# Fitting a nanobody to a YbaB/EbfC protein

A phenylalanine juts from a helix of the target, offering a greasy ring amid many polar and charged side chains. That target is a YbaB/EbfC family DNA-binding protein from Streptosporangiaceae, and the binder is a nanobody. Every structure and binding effect described here comes from computer prediction, not experiment.

Target sequence: MTTPPPTGDPELDRALAEMAAQTAKFEEVSRLLQETRGRGESAGGQVAVEITPQGSLAALHIDPRAMRLGSKALTEAIVEAYRLAEEDVTGRSFDIARTVTET

Starting nanobody: QVQLVETGGGSVQAGDSLTLSCAASERTDSILLMGWYRQVPGKEREPVAALNWRSGVANYADSVEGRFTISRDNAKNTMYLRMSSLKPEDTAVYYCAAFVDVGGEAVLVYWGQGTQVTVSS

Modelled complex:
């Protein structure tokens, strides 16, 4: 959001600038929250998951050695890594919002 | 959009328990998580506890872990904070917050008006 053009009325211009500054703060926090990723690892680091705040899978890494686990154990490792990523993104998002001064 | 109503604050003695409630209004977007923050005058708001709304995963500040429990009502958009073994340093205004997904492209934070918790020694 850009700063509105001056109106020539000093008091009105000051109020509009204050509104713009508050909007910019909220937009920055929203941007930081949307950029946040949660990470979780399992199987000794052989499986790693990254997720968005919405829970979408942003990345999945499977070390070739993890293929020895077999499909059932590998599946369980992926689910475990995902759950850890959920905890991580929740905590990170929660910390980011502490910087908001909104009332 | 989302309106949050906190209840349950009050004055208690050290060692007592207190339960806060936060009800979220009906809305058009999805809640991702809800949580409690607290603020002592002259200090920044600090995180207390959060609950991932879909998974039920909880996250706690170190200072309250083991003493506070965050939970939700399965039938309603209501979050609770059960505070046990309260200490004078838990005295603060407690705010609930909701993190809302907007079309998968933005996360917005909505705040309640706050409820006072006072713990006397």

Residues are numbered sequentially along each chain, without an antibody numbering scheme. In the starting model, the nanobody's Tyr37, Pro47 and Ala50 gather around that ring, the target's Phe94. CDR2 lies along the same helix near target Glu86 and Thr90, while CDR3 reaches another helix at target Ser30 and Gln34. Each round mutates the running best, initially the starting nanobody.

## Round 1: G104E

Gly104, in the nanobody's CDR3, makes a backbone hydrogen bond to the target's Gln34. Replacing it with glutamate is predicted to be deleterious.

The model cannot place this variant reliably, so its contacts are unknown. Glycine allows backbone angles that other residues resist, and the loop may depend on that freedom.

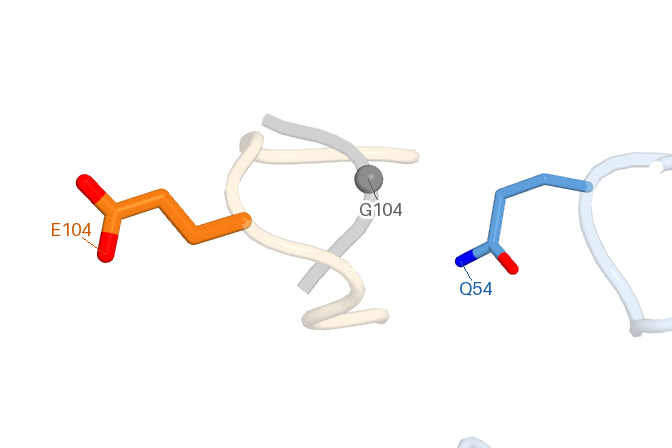
G104E laid onto the earlier design's pose near target Gln54, with the old side chain gray, the new one orange and target residues blue. Dashes in these pictures mark polar contacts in a single prediction; some don't hold up in repeat predictions, and the text doesn't count them.

## Round 2: G104L

The same glycine, with its backbone bond to target Gln34, now becomes leucine. Computed binding goes down.

Again no dependable pose emerges. Since a charged and a hydrophobic replacement both cost something, the likelier problem is having a side chain here at all.

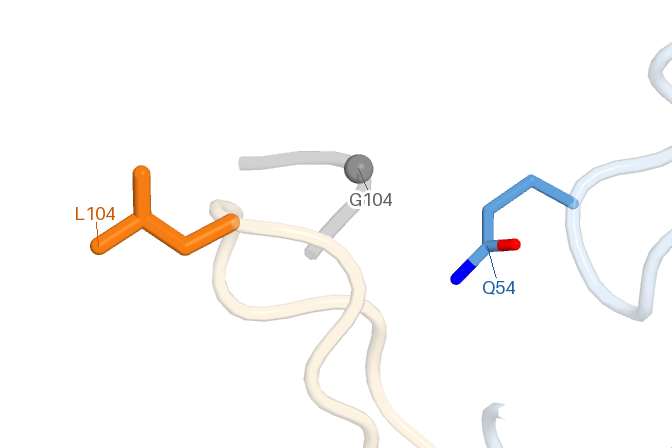
G104L laid onto the earlier design's pose, with target Gln54.

## Round 3: F99Y

Phe99 in CDR3 rests against the target's Leu33, Ser93 and Ala97. Tyrosine adds just a hydroxyl to the ring, and the predicted effect is negative.

The variant's placement is uncertain. This largely nonpolar patch may offer the hydroxyl neither room nor a hydrogen-bonding partner.

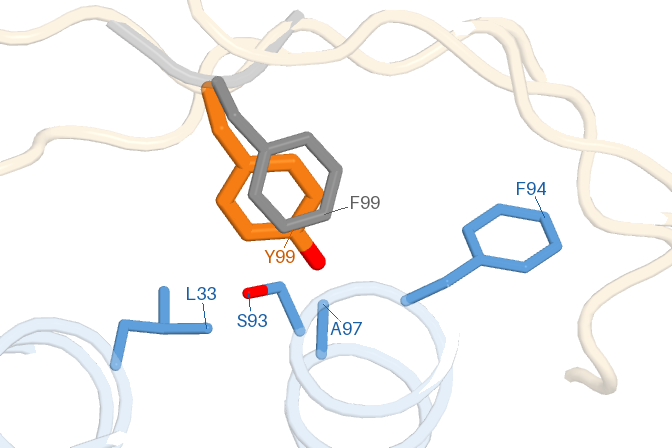
F99Y laid onto the earlier design's pose, among target Leu33, Ser93, Phe94 and Ala97.

## Round 4: N59S + D101Q

Asn59 in CDR2 grazes target Glu87, Thr90 and Gly91, while Asp101 in CDR3 lies against target Gln54 and hydrogen-bonds to it. Together, the mutations are predicted to be severely damaging.

There is no trustworthy pose to inspect. Disturbing the bond to Gln54 is a plausible cause, but the two mutations cannot be separated.

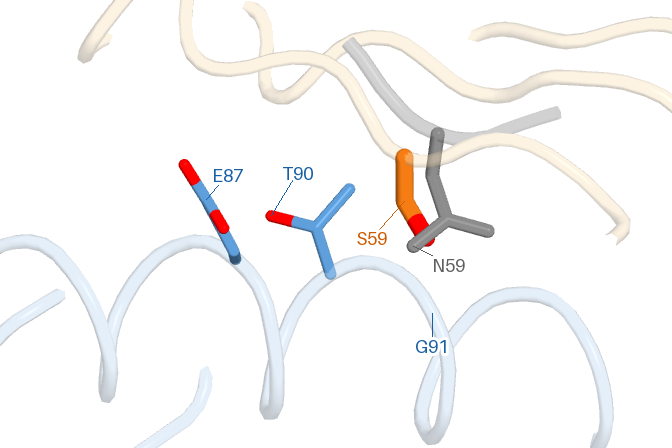
N59S with target Glu87, Thr90 and Gly91.

## Round 5: S55G

Ser55 in CDR2 only brushes the target's Glu86. Changing it to glycine is predicted to be beneficial, and S55G enters the running best.

Gly55 stays at the fringe of Glu86, while the nanobody's Arg54 loses its hydrogen bond to target Tyr82 and its salt bridge to Glu86. These contacts do not explain the gain, though glycine may let the loop turn more comfortably.

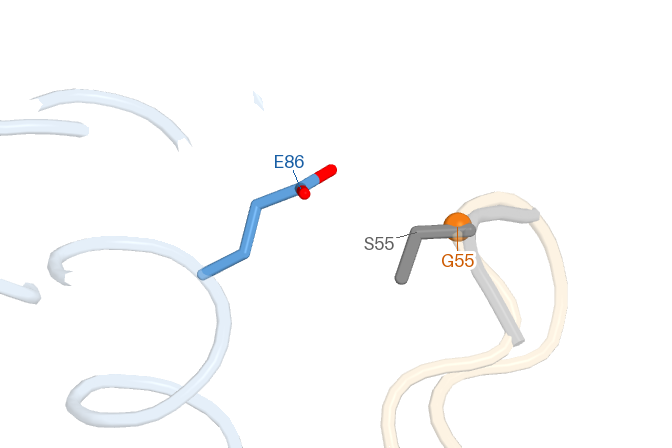
S55G beside target Glu86.

## Round 6: L32A + F99L

Leu32 in CDR1 leans on the target's Pro53 and Gln54, and Phe99 now contacts target Phe94 as well as Leu33, Ser93 and Ala97. With both side chains made smaller, computed binding falls steeply.

The model finds no convincing arrangement. Both mutations remove hydrophobic surface and probably leave gaps, although their shares of the loss are unknown.

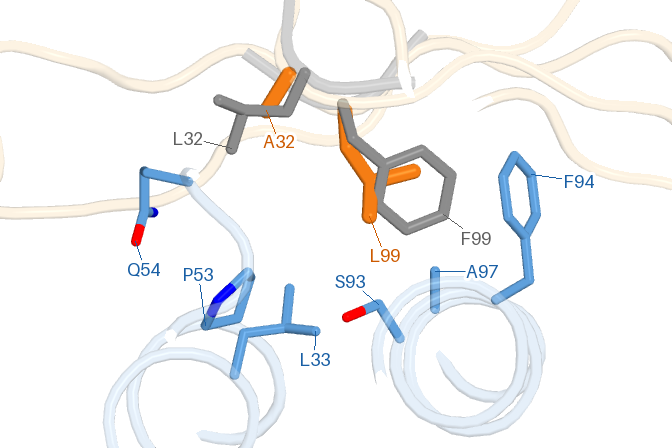
L32A + F99L with target Leu33, Pro53, Gln54, Ser93, Phe94 and Ala97.

## Round 7: A106L

Ala106 in CDR3 makes glancing contact with target Ser30, Gln34 and Gln54. Leucine here is predicted to be deleterious.

Leu106 still only skims Ser30 and Gln34, and the backbone hydrogen bond to Gln34 passes from the nanobody's Gly104 to Glu105. The leucine seems to shift the loop without finding useful packing of its own.

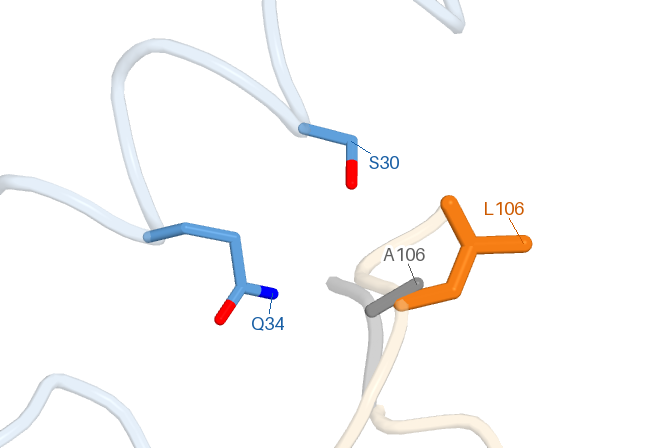
A106L near target Ser30 and Gln34.

## Round 8: F99L + G104S

These mutations alter two CDR3 contacts: Phe99's fit against target Leu33, Ser93, Phe94 and Ala97, and Gly104's backbone bond to target Gln34. The predicted effect is strongly negative.

No reliable pose results. Both pairs containing F99L fare badly, which casts suspicion on losing the ring, but other replacements of Gly104 are costly by themselves, so either mutation could contribute.

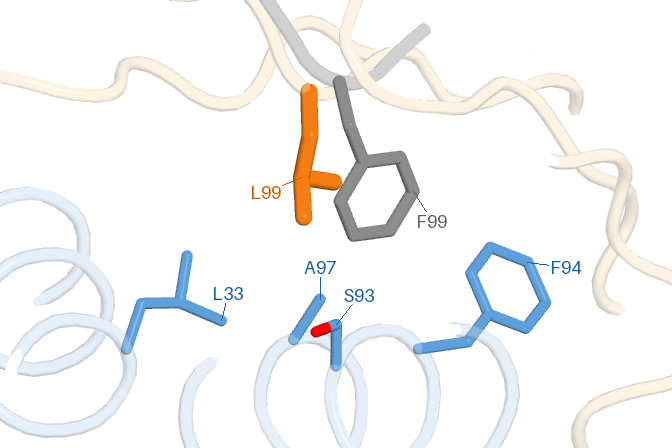
F99L among target Leu33, Ser93, Phe94 and Ala97.

## Round 9: E105V + A106D

In CDR3, Glu105 lightly contacts target Gln34, and Ala106 sits at the edge of target Ser30, Gln34 and Gln54. When they become valine and aspartate, computed binding drops sharply.

Val105 remains marginally in contact with Gln34, and Asp106 with Gln34 and Gln54. Such small differences do not account for the loss. The branched valine or the relocated negative charge might disfavor the loop's shape.

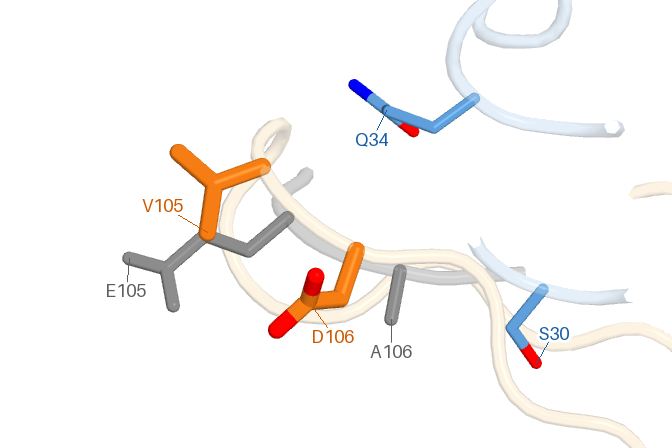
E105V + A106D near target Ser30 and Gln34.

## Round 10: L32W

The nanobody's Leu32, which sits against target Pro53 and Gln54, becomes tryptophan. This is predicted to be highly damaging.

The variant cannot be positioned with confidence. A rigid double ring may be too bulky for the space that leucine occupies beside this target loop.

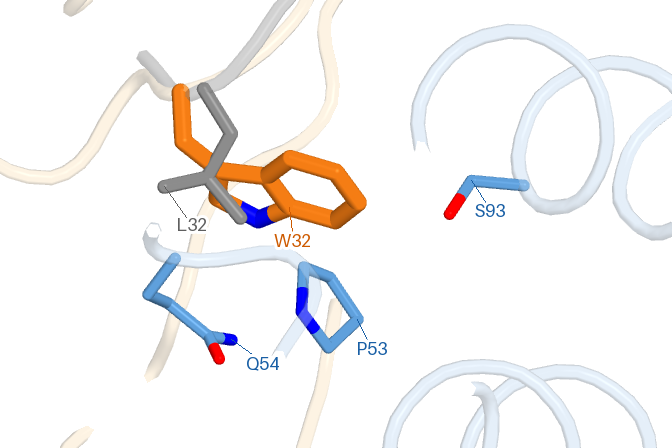
L32W with target Pro53, Gln54 and Ser93.

## Round 11: N59T

Asn59 in CDR2, still just within reach of target Glu87, Thr90 and Gly91, becomes threonine. The mutation is predicted to be neutral, and the running best keeps its asparagine.

Thr59 retains only a faint contact with Thr90. The position seems to accept another small polar residue, which hints that D101Q did the harm in round 4, though serine is never tested alone.

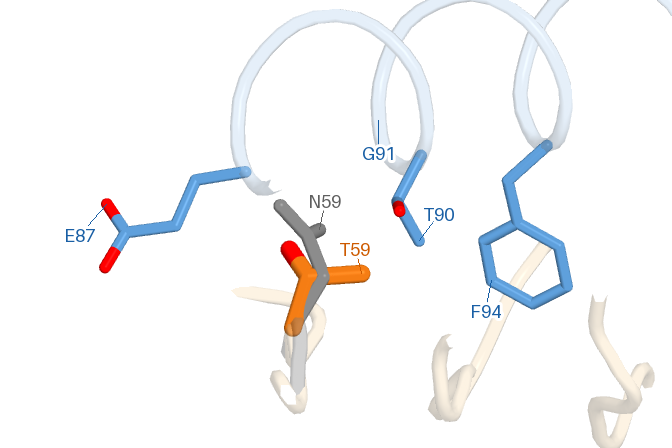
N59T with target Glu87, Thr90, Gly91 and Phe94.

## Round 12: V107I

Val107 in CDR3 hydrogen-bonds through its backbone to target Ser30 and nestles against target Leu33 and Pro53. With isoleucine, computed binding goes up, and V107I joins S55G in the running best.

Ile107 keeps those contacts and also reaches target Gln34. Elsewhere, the nanobody's Leu33 settles against target Phe94, and its Val57 against target Glu86. One extra carbon probably fills the space better while preserving valine's branched shape.

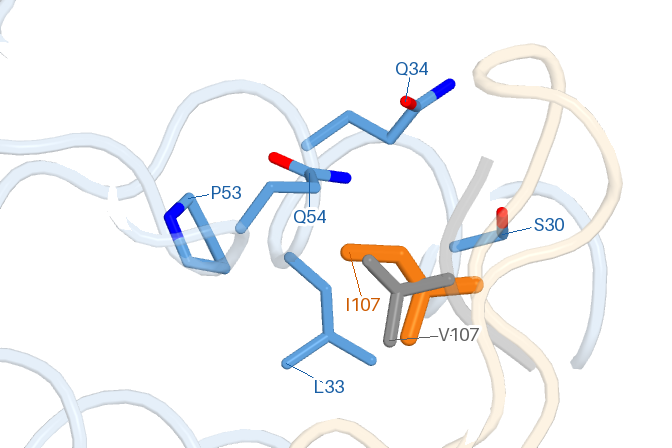
V107I among target Ser30, Leu33, Gln34, Pro53 and Gln54.

## Round 13: G104P

In the current running best, Gly104 of CDR3 only grazes target Gln34. Proline at this position is predicted to be damaging.

Pro104 makes no consistent contact with the target. The nanobody's Asp101 loses its hydrogen bond to target Gln54, and its Arg45 comes away from target Thr101. Proline restricts the backbone, so the result fits the idea that this loop needs glycine's freedom.

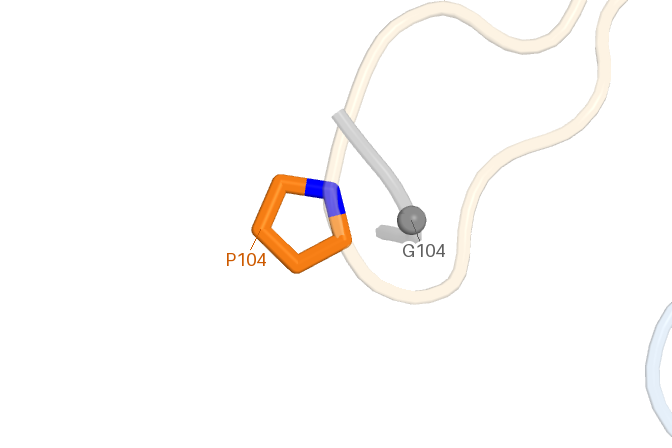
G104P, with no target residue close enough to be drawn.

## Round 14: N52F + A106Y

Asn52 in CDR2 hydrogen-bonds to target Thr90, while Ala106 in CDR3 brushes target Ser30 and Gln34. Making both aromatic is predicted to be advantageous, and the running best takes up the pair.

Phe52 trades the hydrogen bond for packing against target Ile51, Glu86 and Val89. Tyr106 stays peripheral, near target Glu27, Ser30 and Gln34, and the nanobody's Arg45 loses a contact with target Thr101. Covering hydrophobic Ile51 and Val89 is an appealing explanation, but neither mutation is tested alone.

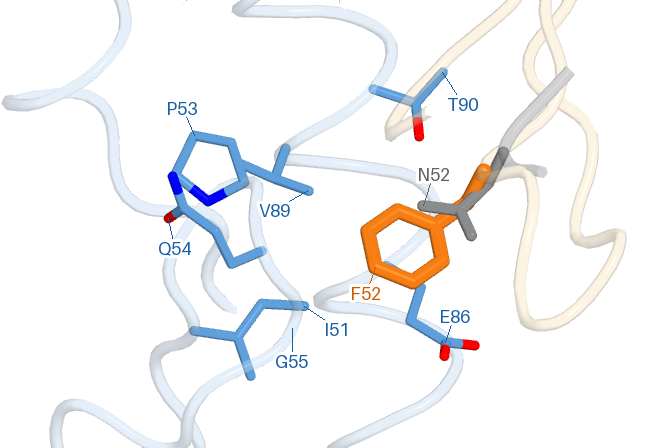
N52F with target Ile51, Pro53, Gln54, Gly55, Glu86, Val89 and Thr90.

## Round 15: F99R

Phe99 in CDR3 still covers target Leu33, Ser93, Phe94 and Ala97. Arginine in its place has a strongly negative predicted effect.

The model settles on no credible pose. Arginine would bring a charge into a mostly nonpolar patch, close to the target's own Arg98. Together with the tyrosine and leucine variants, this suggests a preference for a plain aromatic ring.

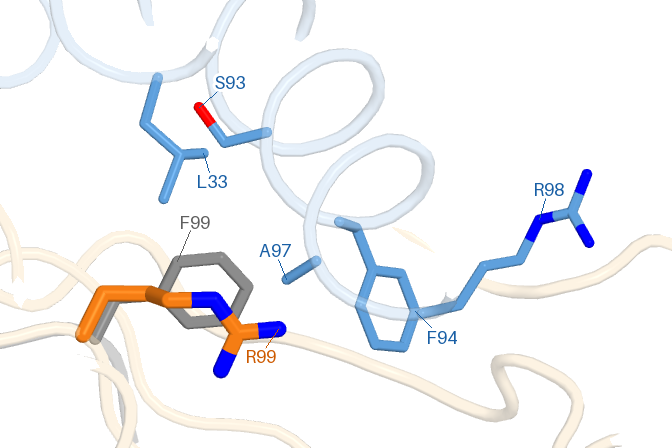
F99R among target Leu33, Ser93, Phe94, Ala97 and Arg98.

## Round 16: A58F

Ala58 in CDR2 makes only slight contact with target Glu87. Swapping it for phenylalanine sends computed binding far down.

Phe58 gets no better hold on Glu87. Meanwhile the nanobody's Phe52 loses target Ile51, and its Asn59 loses its packing against target Thr90 and Gly91. The ring probably pushes CDR2 out of position.

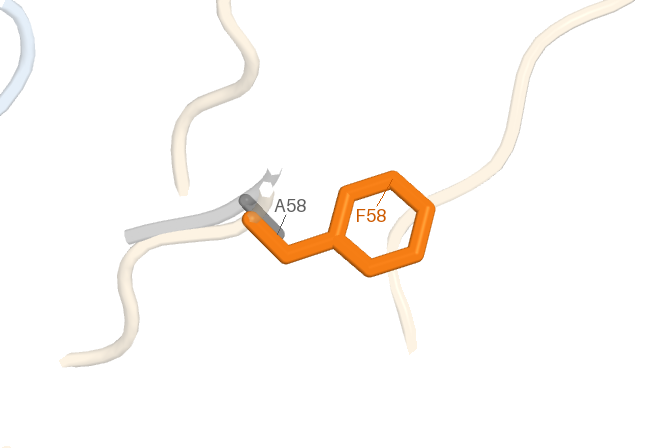
A58F, with no target residue near enough to be drawn.

## What this target wants

The best design overall comes from round 14 and carries N52F + S55G + A106Y + V107I. Its interface is modelled with confidence, and its predicted binding is far better than the starting nanobody's.

Final nanobody: QVQLVETGGGSVQAGDSLTLSCAASERTDSILLMGWYRQVPGKEREPVAALFWRGGVANYADSVEGRFTISRDNAKNTMYLRMSSLKPEDTAVYYCAAFVDVGGEYILVYWGQGTQVTVSS

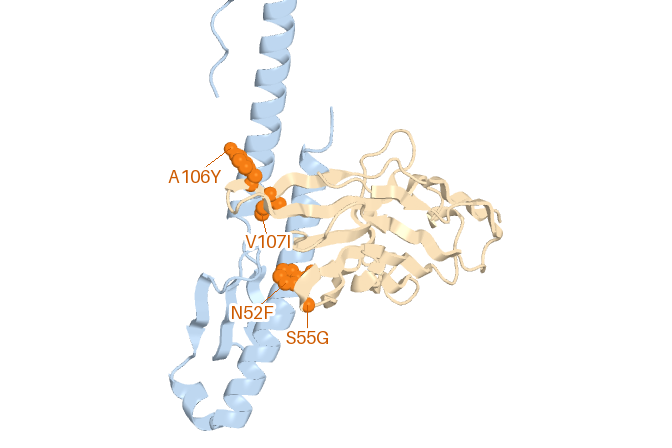
The whole final complex, with the target pale blue, the nanobody pale orange and the side chains that differ from the start as orange spheres.

The predictions favor a closely fitted hydrophobic core. The nanobody's Leu33, Tyr37, Pro47, Ala50 and Phe99 surround target Phe94, with Tyr37 also bonding to its backbone. Phenylalanine is preferred at nanobody position 99, isoleucine at 107 against target Leu33 and Pro53, and leucine at 32 beside target Pro53 and Gln54. Phe52 covers target Ile51 and Val89, although its predicted benefit is seen only together with Tyr106.

Polar contacts line the rim of the modelled interface. Nanobody Glu44 forms a salt bridge with target Arg98, Asn59 bonds to the backbone of target Glu87, and the backbones of Glu105 and Ile107 bond to target Gln34 and Ser30. In the nanobody's loops, glycine is favored at 55 and 104, and a small polar residue suffices at 59.

The predictions argue against a hydroxyl or positive charge at nanobody position 99, large rings at 32 or 58, leucine at 106, and replacing Gly104. Added bulk appears most useful where the target offers a nonpolar surface to cover and room to reach it.